Side-chain swaps in a minibinder against NadR

The target is the transcription repressor NadR from Clostridia, or possibly one domain of it: MKALERRERILEILKVGEPITGAELARRLGVSRQVIVQDVAILRAGGTDILATPQGYVLAPREEGYRRTFACRHDMEGMEQELLIIVDNGGRVLDVVVEHPVYGELRGFLMLSSRREVYEFLENLQRSGAKPLYTLTEHGVHLHTVTAAKEEALEAIEGALARAGILLIDAR

The starting design is a 72-residue minibinder: SPSRRQRREALEILASLLALFLGFDRNEAAVLERFIDRLSDADFRDLIYHVFHRGLEIPERYLERIEAEIRQ

Predicted structure:
């Protein structure tokens, strides 16, 4: 399969809408993971908006509706609660951002939209032994960008995070 | 310049995100952590840039070296 044809196949696979890992793309297309990483880089350079998440590669959603950034702080139990509050109220967790005094903003895309995706993410953390990103900061403070189809969903999310003691004020 | 603690914090964040993205188990994640820990300051900042500012772009040279160490 020629490289151009392979990259067109990657786009077709990504248009299905479910995240797919580089390892699975490599398996399906009969190439190494390194070739897939290069292919994705080429597609991005050509203007395709591909996000890399812990669940795999996904095309960035076209219509986000409304967007808000929340500053949060919690322990391990609070992380599950936080993510479920967001998705149960119709939100999508786009990313996590932690502030590092030397390296600046460190951003990871999550793209979590459902309870199923939240539990899969938590299971992946456990399987790899990875620690949640907020536990690695001096203060446990982190940011989430959240999108929703309706602004009232964001208001409900904000209220629920505040009631759970997760939300930090002045996160504007 | 970063303190030893500050570099360690950033290293753990970087290793955690990469292990999740690459689908590494605990043993593979440990190899990854040791690999990152041995990087020069310049290579460490370069990897941070590609992962966090270029959206998990992992330069091929790092991926090749990581996978080679895992296969040993």
């Amino acid at each position: 399969m020629k490289a151009l044809e392979r990259r067109e196949r990657i786009l077709e696979i990504l248009k299905v809408g479910e995240p797919i890992t580089g390892a699975e793309l490599a398996r399906r297309l009969g190439v190494s993971r390194q070739v897939i990483v290069q292919d994705v880089a080429i597609l991005r350079a050509g203007g395709t908006d591909i996000l890399a998440t812990p669940q795999g590669y996904v095309l960035a959603p076209r219509e986000e509706g409304y967007r808000r950034t929340f500053a949060c702080r919690h322990d391990m139990e609070g992380m599950e609660q936080e993510l479920l509050i967001i998705v149960d109220n119709g939100g999508r967790v786009l990313d996590v951002v932690v502030e590092h005094p030397v390296y600046g903003e460190l951003r990871g895309f999550l793209m979590l939209s459902s309870r199923r995706e939240v539990y899969e993410f938590l299971e992946n953390l456990q399987r790899s032994g990875a620690k949640p990103l907020y536990t690695l900061t001096e203060h446990g403070v982190h940011l989430h960008t959240v999108t929703a189809a309706k602004e009232e969903a964001l208001e409900a999310i904000e209220g629920a995070l505040a009631r759970a003691g997760i939300l930090l004020i002045d996160a504007r | 310049s970063p303190s030893r603690r500050q570099r360690r914090e950033a290293l753990e964040i970087l290793a955690s995100l990469l292990a999740l993205f690459l689908g590494f188990d605990r043993n593979e994640a440990a190899v990854l952590e040791r690999f990152i820990d041995r990087l020069s300051d310049a290579d460490f900042r370069d990897l941070i840039y590609h992962v966090f500012h270029r959206g998990l772009e992992i330069p091929e040279r790092y991926l090749e070296r990581i996978e080679a160490e895992i296969r040993q």

All structures here are computed, and the effect of each swap is inferred from a prediction of the complex rather than measured.

With leucine in place of the binder's Phe44, the first mutant is expected to be a weaker binder than the starting design, which remains the baseline. Phe44, in the third helix, rests against target Tyr103, whereas leucine only grazes it. Binder Phe21 gains target Gly56, while binder Leu20 loses target Ala130. The smaller side chain probably covers the tyrosine less well.

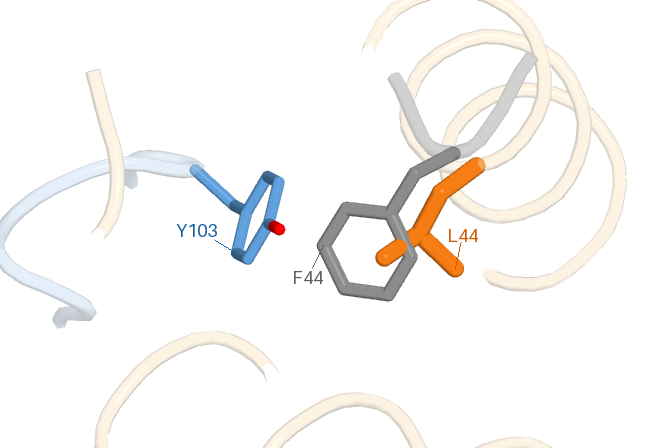
Leucine in place of Phe44 near target Tyr103, with the old side chain gray, the new one orange and the target blue. Throughout, dashed lines are the polar contacts of just the one model drawn; a bond that most other predictions lack is treated as absent in the text.

Phenylalanine in place of Ile48, one turn along the same helix, is expected to give a stronger binder, and this mutant becomes the baseline. Isoleucine touches only target Tyr103; the ring also reaches target Leu106, plausibly burying more nonpolar surface. Binder Phe44 and Arg45 lose their contacts with that tyrosine, while binder Arg26 gains a backbone hydrogen bond to target Arg127.

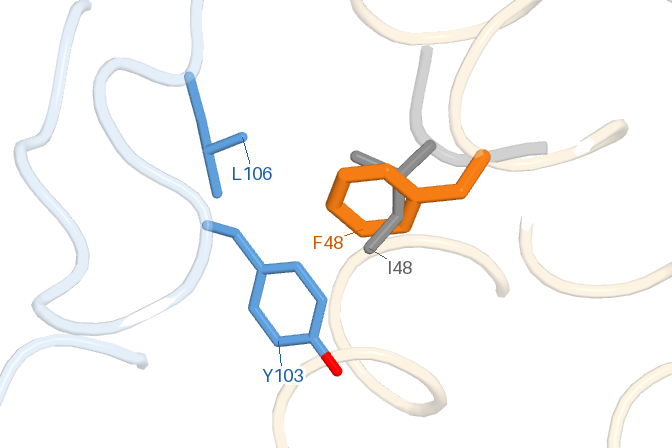
Phenylalanine in place of Ile48, with target Tyr103 and Leu106.

A mutant with histidine in place of Gln6, lysine in place of Glu9 and phenylalanine in place of Leu63 is expected to be a much weaker binder. In the first helix, His6 adds target His100 and Pro101 to its contact with Val102, but Lys9 loses the glutamate's hydrogen bond to His100. In the fourth helix, Phe63 keeps target Arg33 and Gln34 and adds Val37. The lost bond and reversed charge may outweigh the extra packing, though no swap is tested alone.

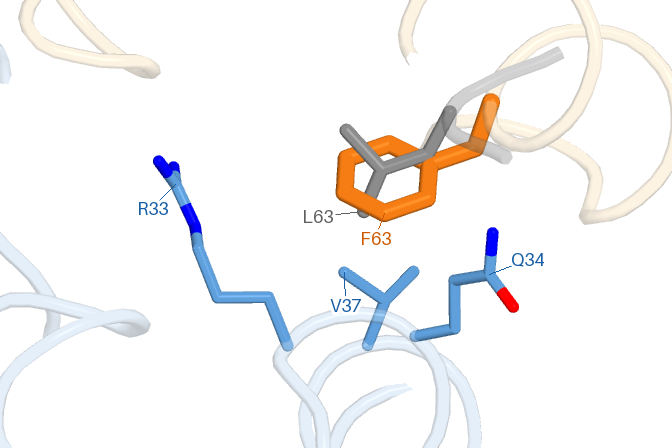
Phenylalanine in place of Leu63, with target Arg33, Gln34 and Val37.

Combining valine in place of Ile13, tyrosine in place of Phe52 and aspartate in place of Glu64 is expected to yield a far weaker binder. Val13, in the first helix, keeps target Leu133 and Leu136 but falls short of Leu106. Tyr52, in the third, retains target Leu106 and adds Leu133 and a backbone hydrogen bond to Arg107. Asp64 forms a hydrogen bond with target Gln34, where glutamate simply packs. These mixed changes do not identify a cause.

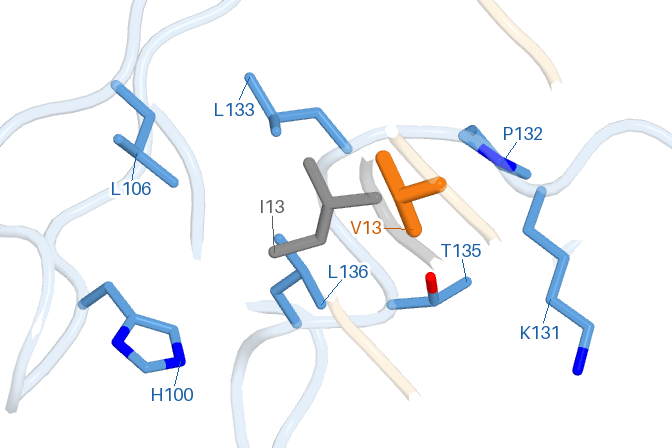
Valine in place of Ile13, with target residues including Leu106, Leu133 and Leu136.

On its own, tyrosine in place of Phe52 is expected to make a weaker binder. Either ring lies against target Leu106, and the only contact lost is a backbone hydrogen bond from binder Arg54 to target Arg44. The added hydroxyl may be poorly accommodated in nonpolar surroundings, where it would give up water without finding a partner.

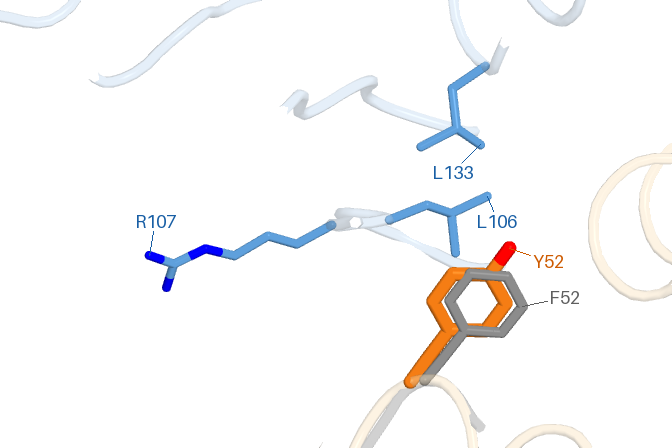
Tyrosine in place of Phe52, with target Leu106, Arg107 and Leu133.

Phenylalanine in place of Leu22 and glycine in place of Asp25, together with tyrosine in place of Phe52, are expected to produce a much weaker binder. In the baseline, Leu22 meets target Arg33 and the loop residue Asp25 skims target Arg127 and Ser128. The mutant cannot be placed reliably on the target, so its contacts are unknown. A bulkier residue and a more flexible loop might compound the cost of tyrosine.

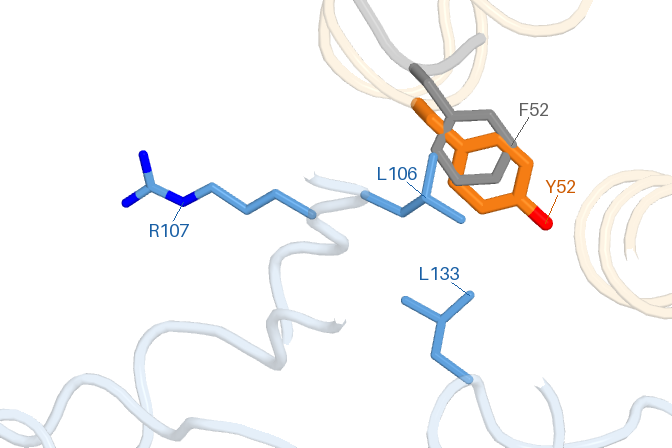
Tyrosine in place of Phe52, shown with target Leu106, Arg107 and Leu133.

The mutant carrying valine in place of Ser16, histidine in place of Phe24 and methionine in place of Phe52 is expected to be a far weaker binder. No dependable binding arrangement emerges. Ser16 normally forms a hydrogen bond to the backbone of target Lys131, which a valine side chain cannot do. Methionine removes the ring beside target Leu106, while Phe24 has little target contact to lose. Their separate effects are unresolved.

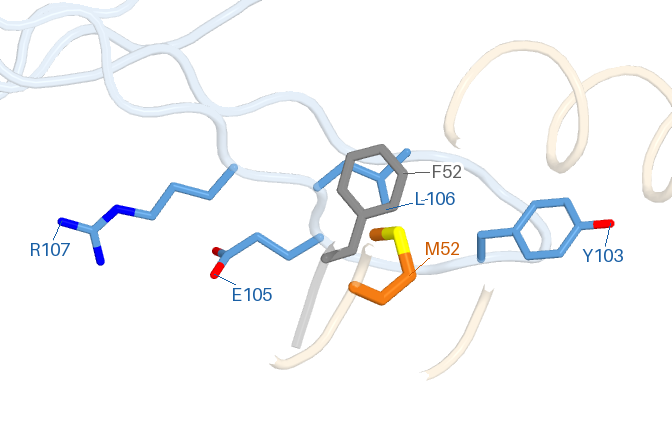
Methionine in place of Phe52, laid onto the baseline's pose, with target Tyr103, Glu105, Leu106 and Arg107.

With only valine in place of Ile13, the design is expected to bind about as well as the baseline, which is kept. The shorter side chain again loses target Leu106 while holding Leu133 and Leu136, suggesting that the longer reach is dispensable here. The Arg54 backbone bond also disappears, so its loss is an unlikely explanation for the cost of Tyr52.

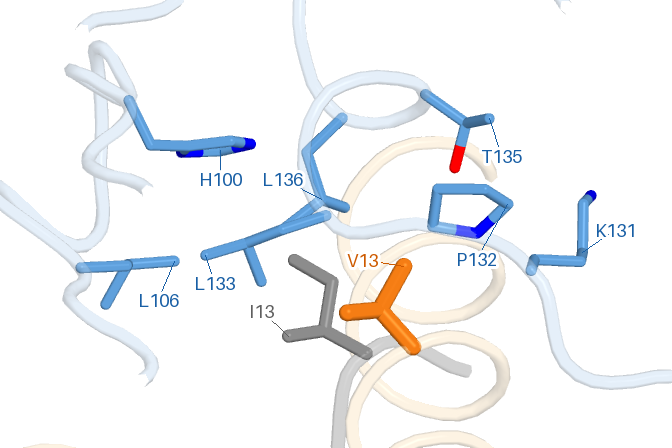
Valine in place of Ile13, among target residues including Leu106, Leu133 and Leu136.

Leucine in place of Ala10, tyrosine in place of Phe24 and methionine in place of Leu56 together are expected to make a stronger binder, and all three are carried forward. Leu10, in the first helix, keeps target Tyr103 and extends to Leu136. In the loops, Tyr24 stays marginal and Met56 preserves the contact with target Ala52. Binder Glu57 gains a salt bridge to target Arg44, and binder Ile13 now touches target Lys131. Fuller hydrophobic packing and the new ion pair are plausible contributors, but no single swap can be credited.

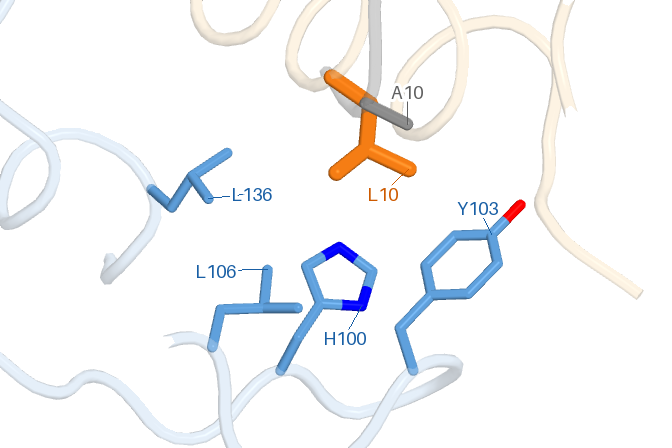
Leucine in place of Ala10, with target His100, Tyr103, Leu106 and Leu136.

Alanine in place of Leu11 is expected to leave binding essentially unchanged, and is not adopted. Although this position shares a helix with Leu10, neither side chain makes a persistent target contact, which probably explains the tolerance.

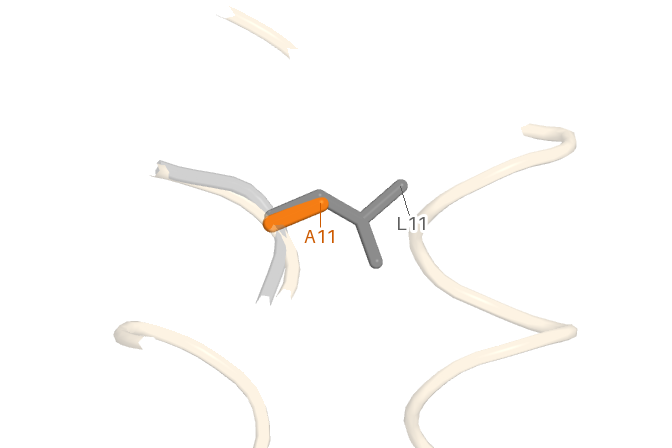
Alanine in place of Leu11, with no target residue near enough to draw.

On this baseline, tyrosine in place of Phe52 is expected to give a much weaker binder. Both rings contact target Leu106 and Leu133, so the contacts alone do not explain the drop. It is nevertheless consistent with a hydroxyl being unwelcome beside two leucines.

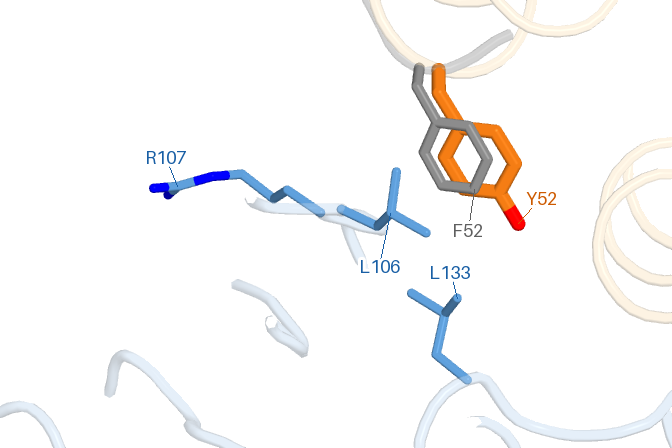
Tyrosine in place of Phe52, beside target Leu106, Arg107 and Leu133.

When valine in place of Ile13, tyrosine in place of Phe52 and aspartate in place of Glu64 are applied to this baseline, the mutant is expected to be a far weaker binder. Val13 loses target Lys131, which binder Glu12 picks up, and Asp64 scarcely reaches target Gln34. Tyr52 keeps both target leucines but, judging from the single swap, could account for the decline by itself.

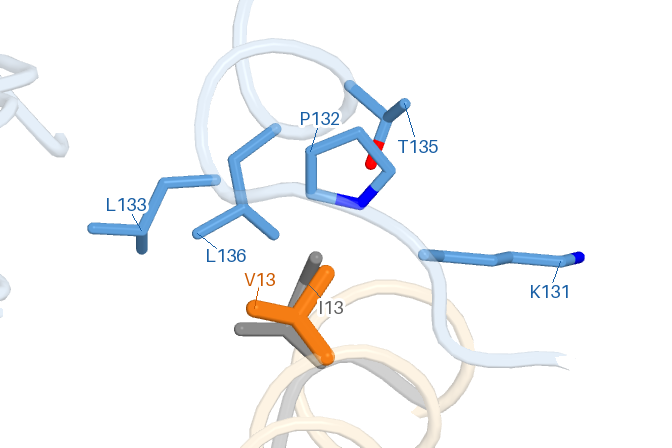
Valine in place of Ile13, with target residues including Lys131, Leu133 and Leu136.

Valine in place of Ile13, alanine in place of Asn27 and aspartate in place of Glu64 are expected to result in a weaker binder. Val13 again cedes target Lys131 to binder Glu12, and Asp64 trades packing for a hydrogen bond to target Gln34. Position 27, in the second helix, has no stable target contact either way. With Phe52 intact, the shortened interface side chains may be responsible, though neither is isolated on this baseline.

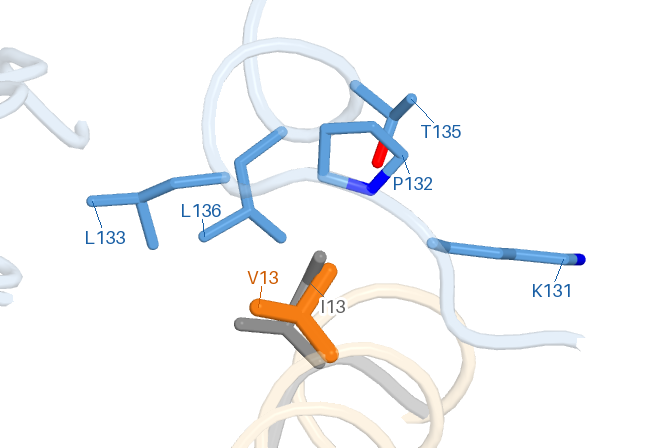
Valine in place of Ile13, near target Lys131, Pro132, Leu133, Thr135 and Leu136.

A mutant with glycine in place of Ser1, valine in place of Ile13 and tyrosine in place of Phe52 is expected to be a much weaker binder. Glycine gives up only a glancing contact with target Val102, and Val13 loses target Lys131 as before. Tyr52 still lies on target Leu106 and Leu133, and its record as a single swap makes it the likeliest cause.

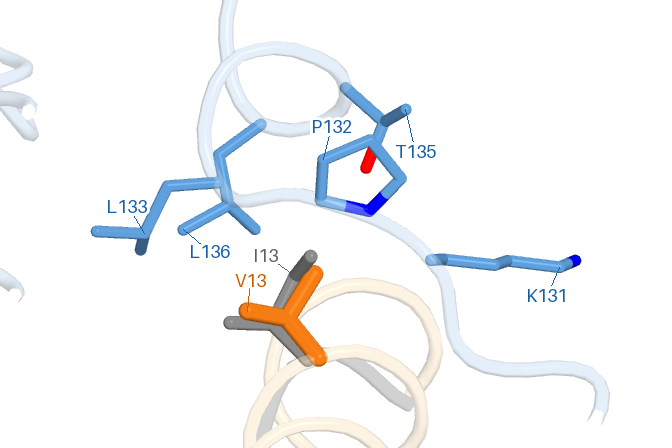
Valine in place of Ile13, alongside target residues including Lys131, Leu133 and Leu136.

Isoleucine in place of Leu22, at the end of the first helix, is expected to make a far weaker binder. The side chain still meets target Arg33, but the backbone hydrogen bond moves from that residue to target Ala23. Binder Ser16 loses its bond to target Lys131 and binder Leu20 leaves target Leu125, although binder Glu28 gains a salt bridge to target Arg33. Branching close to the backbone may shift how the whole helix sits.

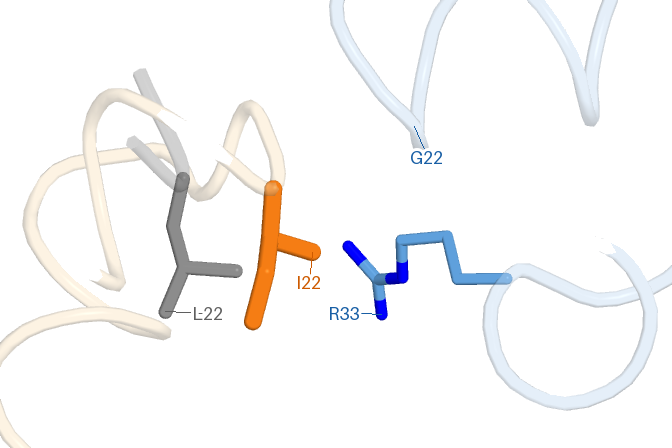
Isoleucine in place of Leu22, with target Gly22 and Arg33.

With glutamate in place of Phe48, tryptophan in place of Phe52 and leucine in place of Arg54, the design is expected to be a much weaker binder. Its position on the target is too uncertain to assign contacts. Glutamate would bring a charge to target Tyr103 and Leu106, and tryptophan might crowd Leu106 and Leu133, whereas Arg54 only brushes target Arg44. The effects cannot be separated.

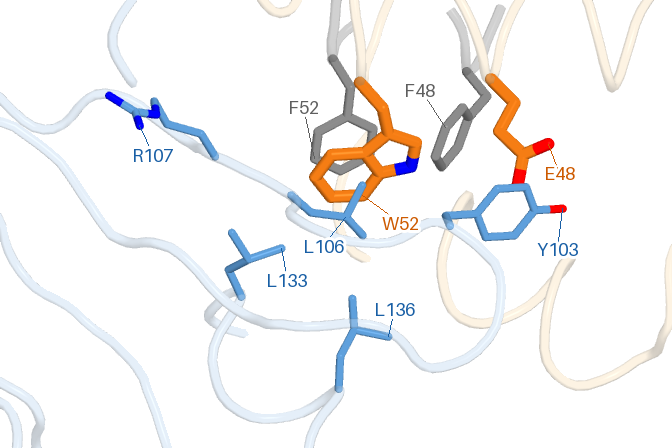
Tryptophan in place of Phe52 and glutamate in place of Phe48, laid onto the baseline's pose, with target Tyr103, Leu106, Arg107, Leu133 and Leu136.

The best design carries Leu10, Tyr24, Phe48 and Met56, and is expected to be a far stronger binder than the starting design, with a confidently predicted interface: SPSRRQRRELLEILASLLALFLGYDRNEAAVLERFIDRLSDADFRDLFYHVFHRGMEIPERYLERIEAEIRQ

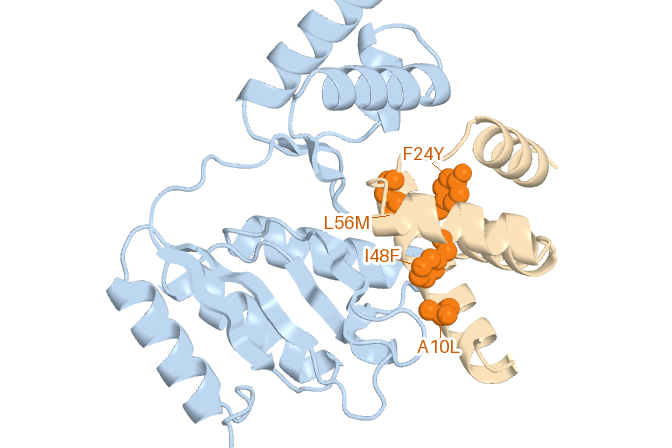
The final complex, with the target pale blue, the binder pale orange and side chains that differ from the start as orange spheres.

The predictions favor a binder that covers target Tyr103, Leu106, Leu133 and Leu136 with nonpolar side chains. Phenylalanine at 48 has the most direct support, and phenylalanine is preferred to tyrosine at 52. Leucine at 10 and isoleucine at 13 complete this patch, though Leu10 is untested alone and Val13 is tolerated on an earlier baseline.

Around the patch, the favored design keeps Ser16 bonded to the backbone of target Lys131, Leu22 against target Arg33, and Glu57 paired with target Arg44. Binder Leu20, Phe21 and Arg26 also carry contacts but are never varied, while position 11 accepts alanine. The clearest swaps to avoid are tyrosine at 52, isoleucine at 22 and leucine at 44; a charge at 48 and valine at 16 are suspect only from combined mutants.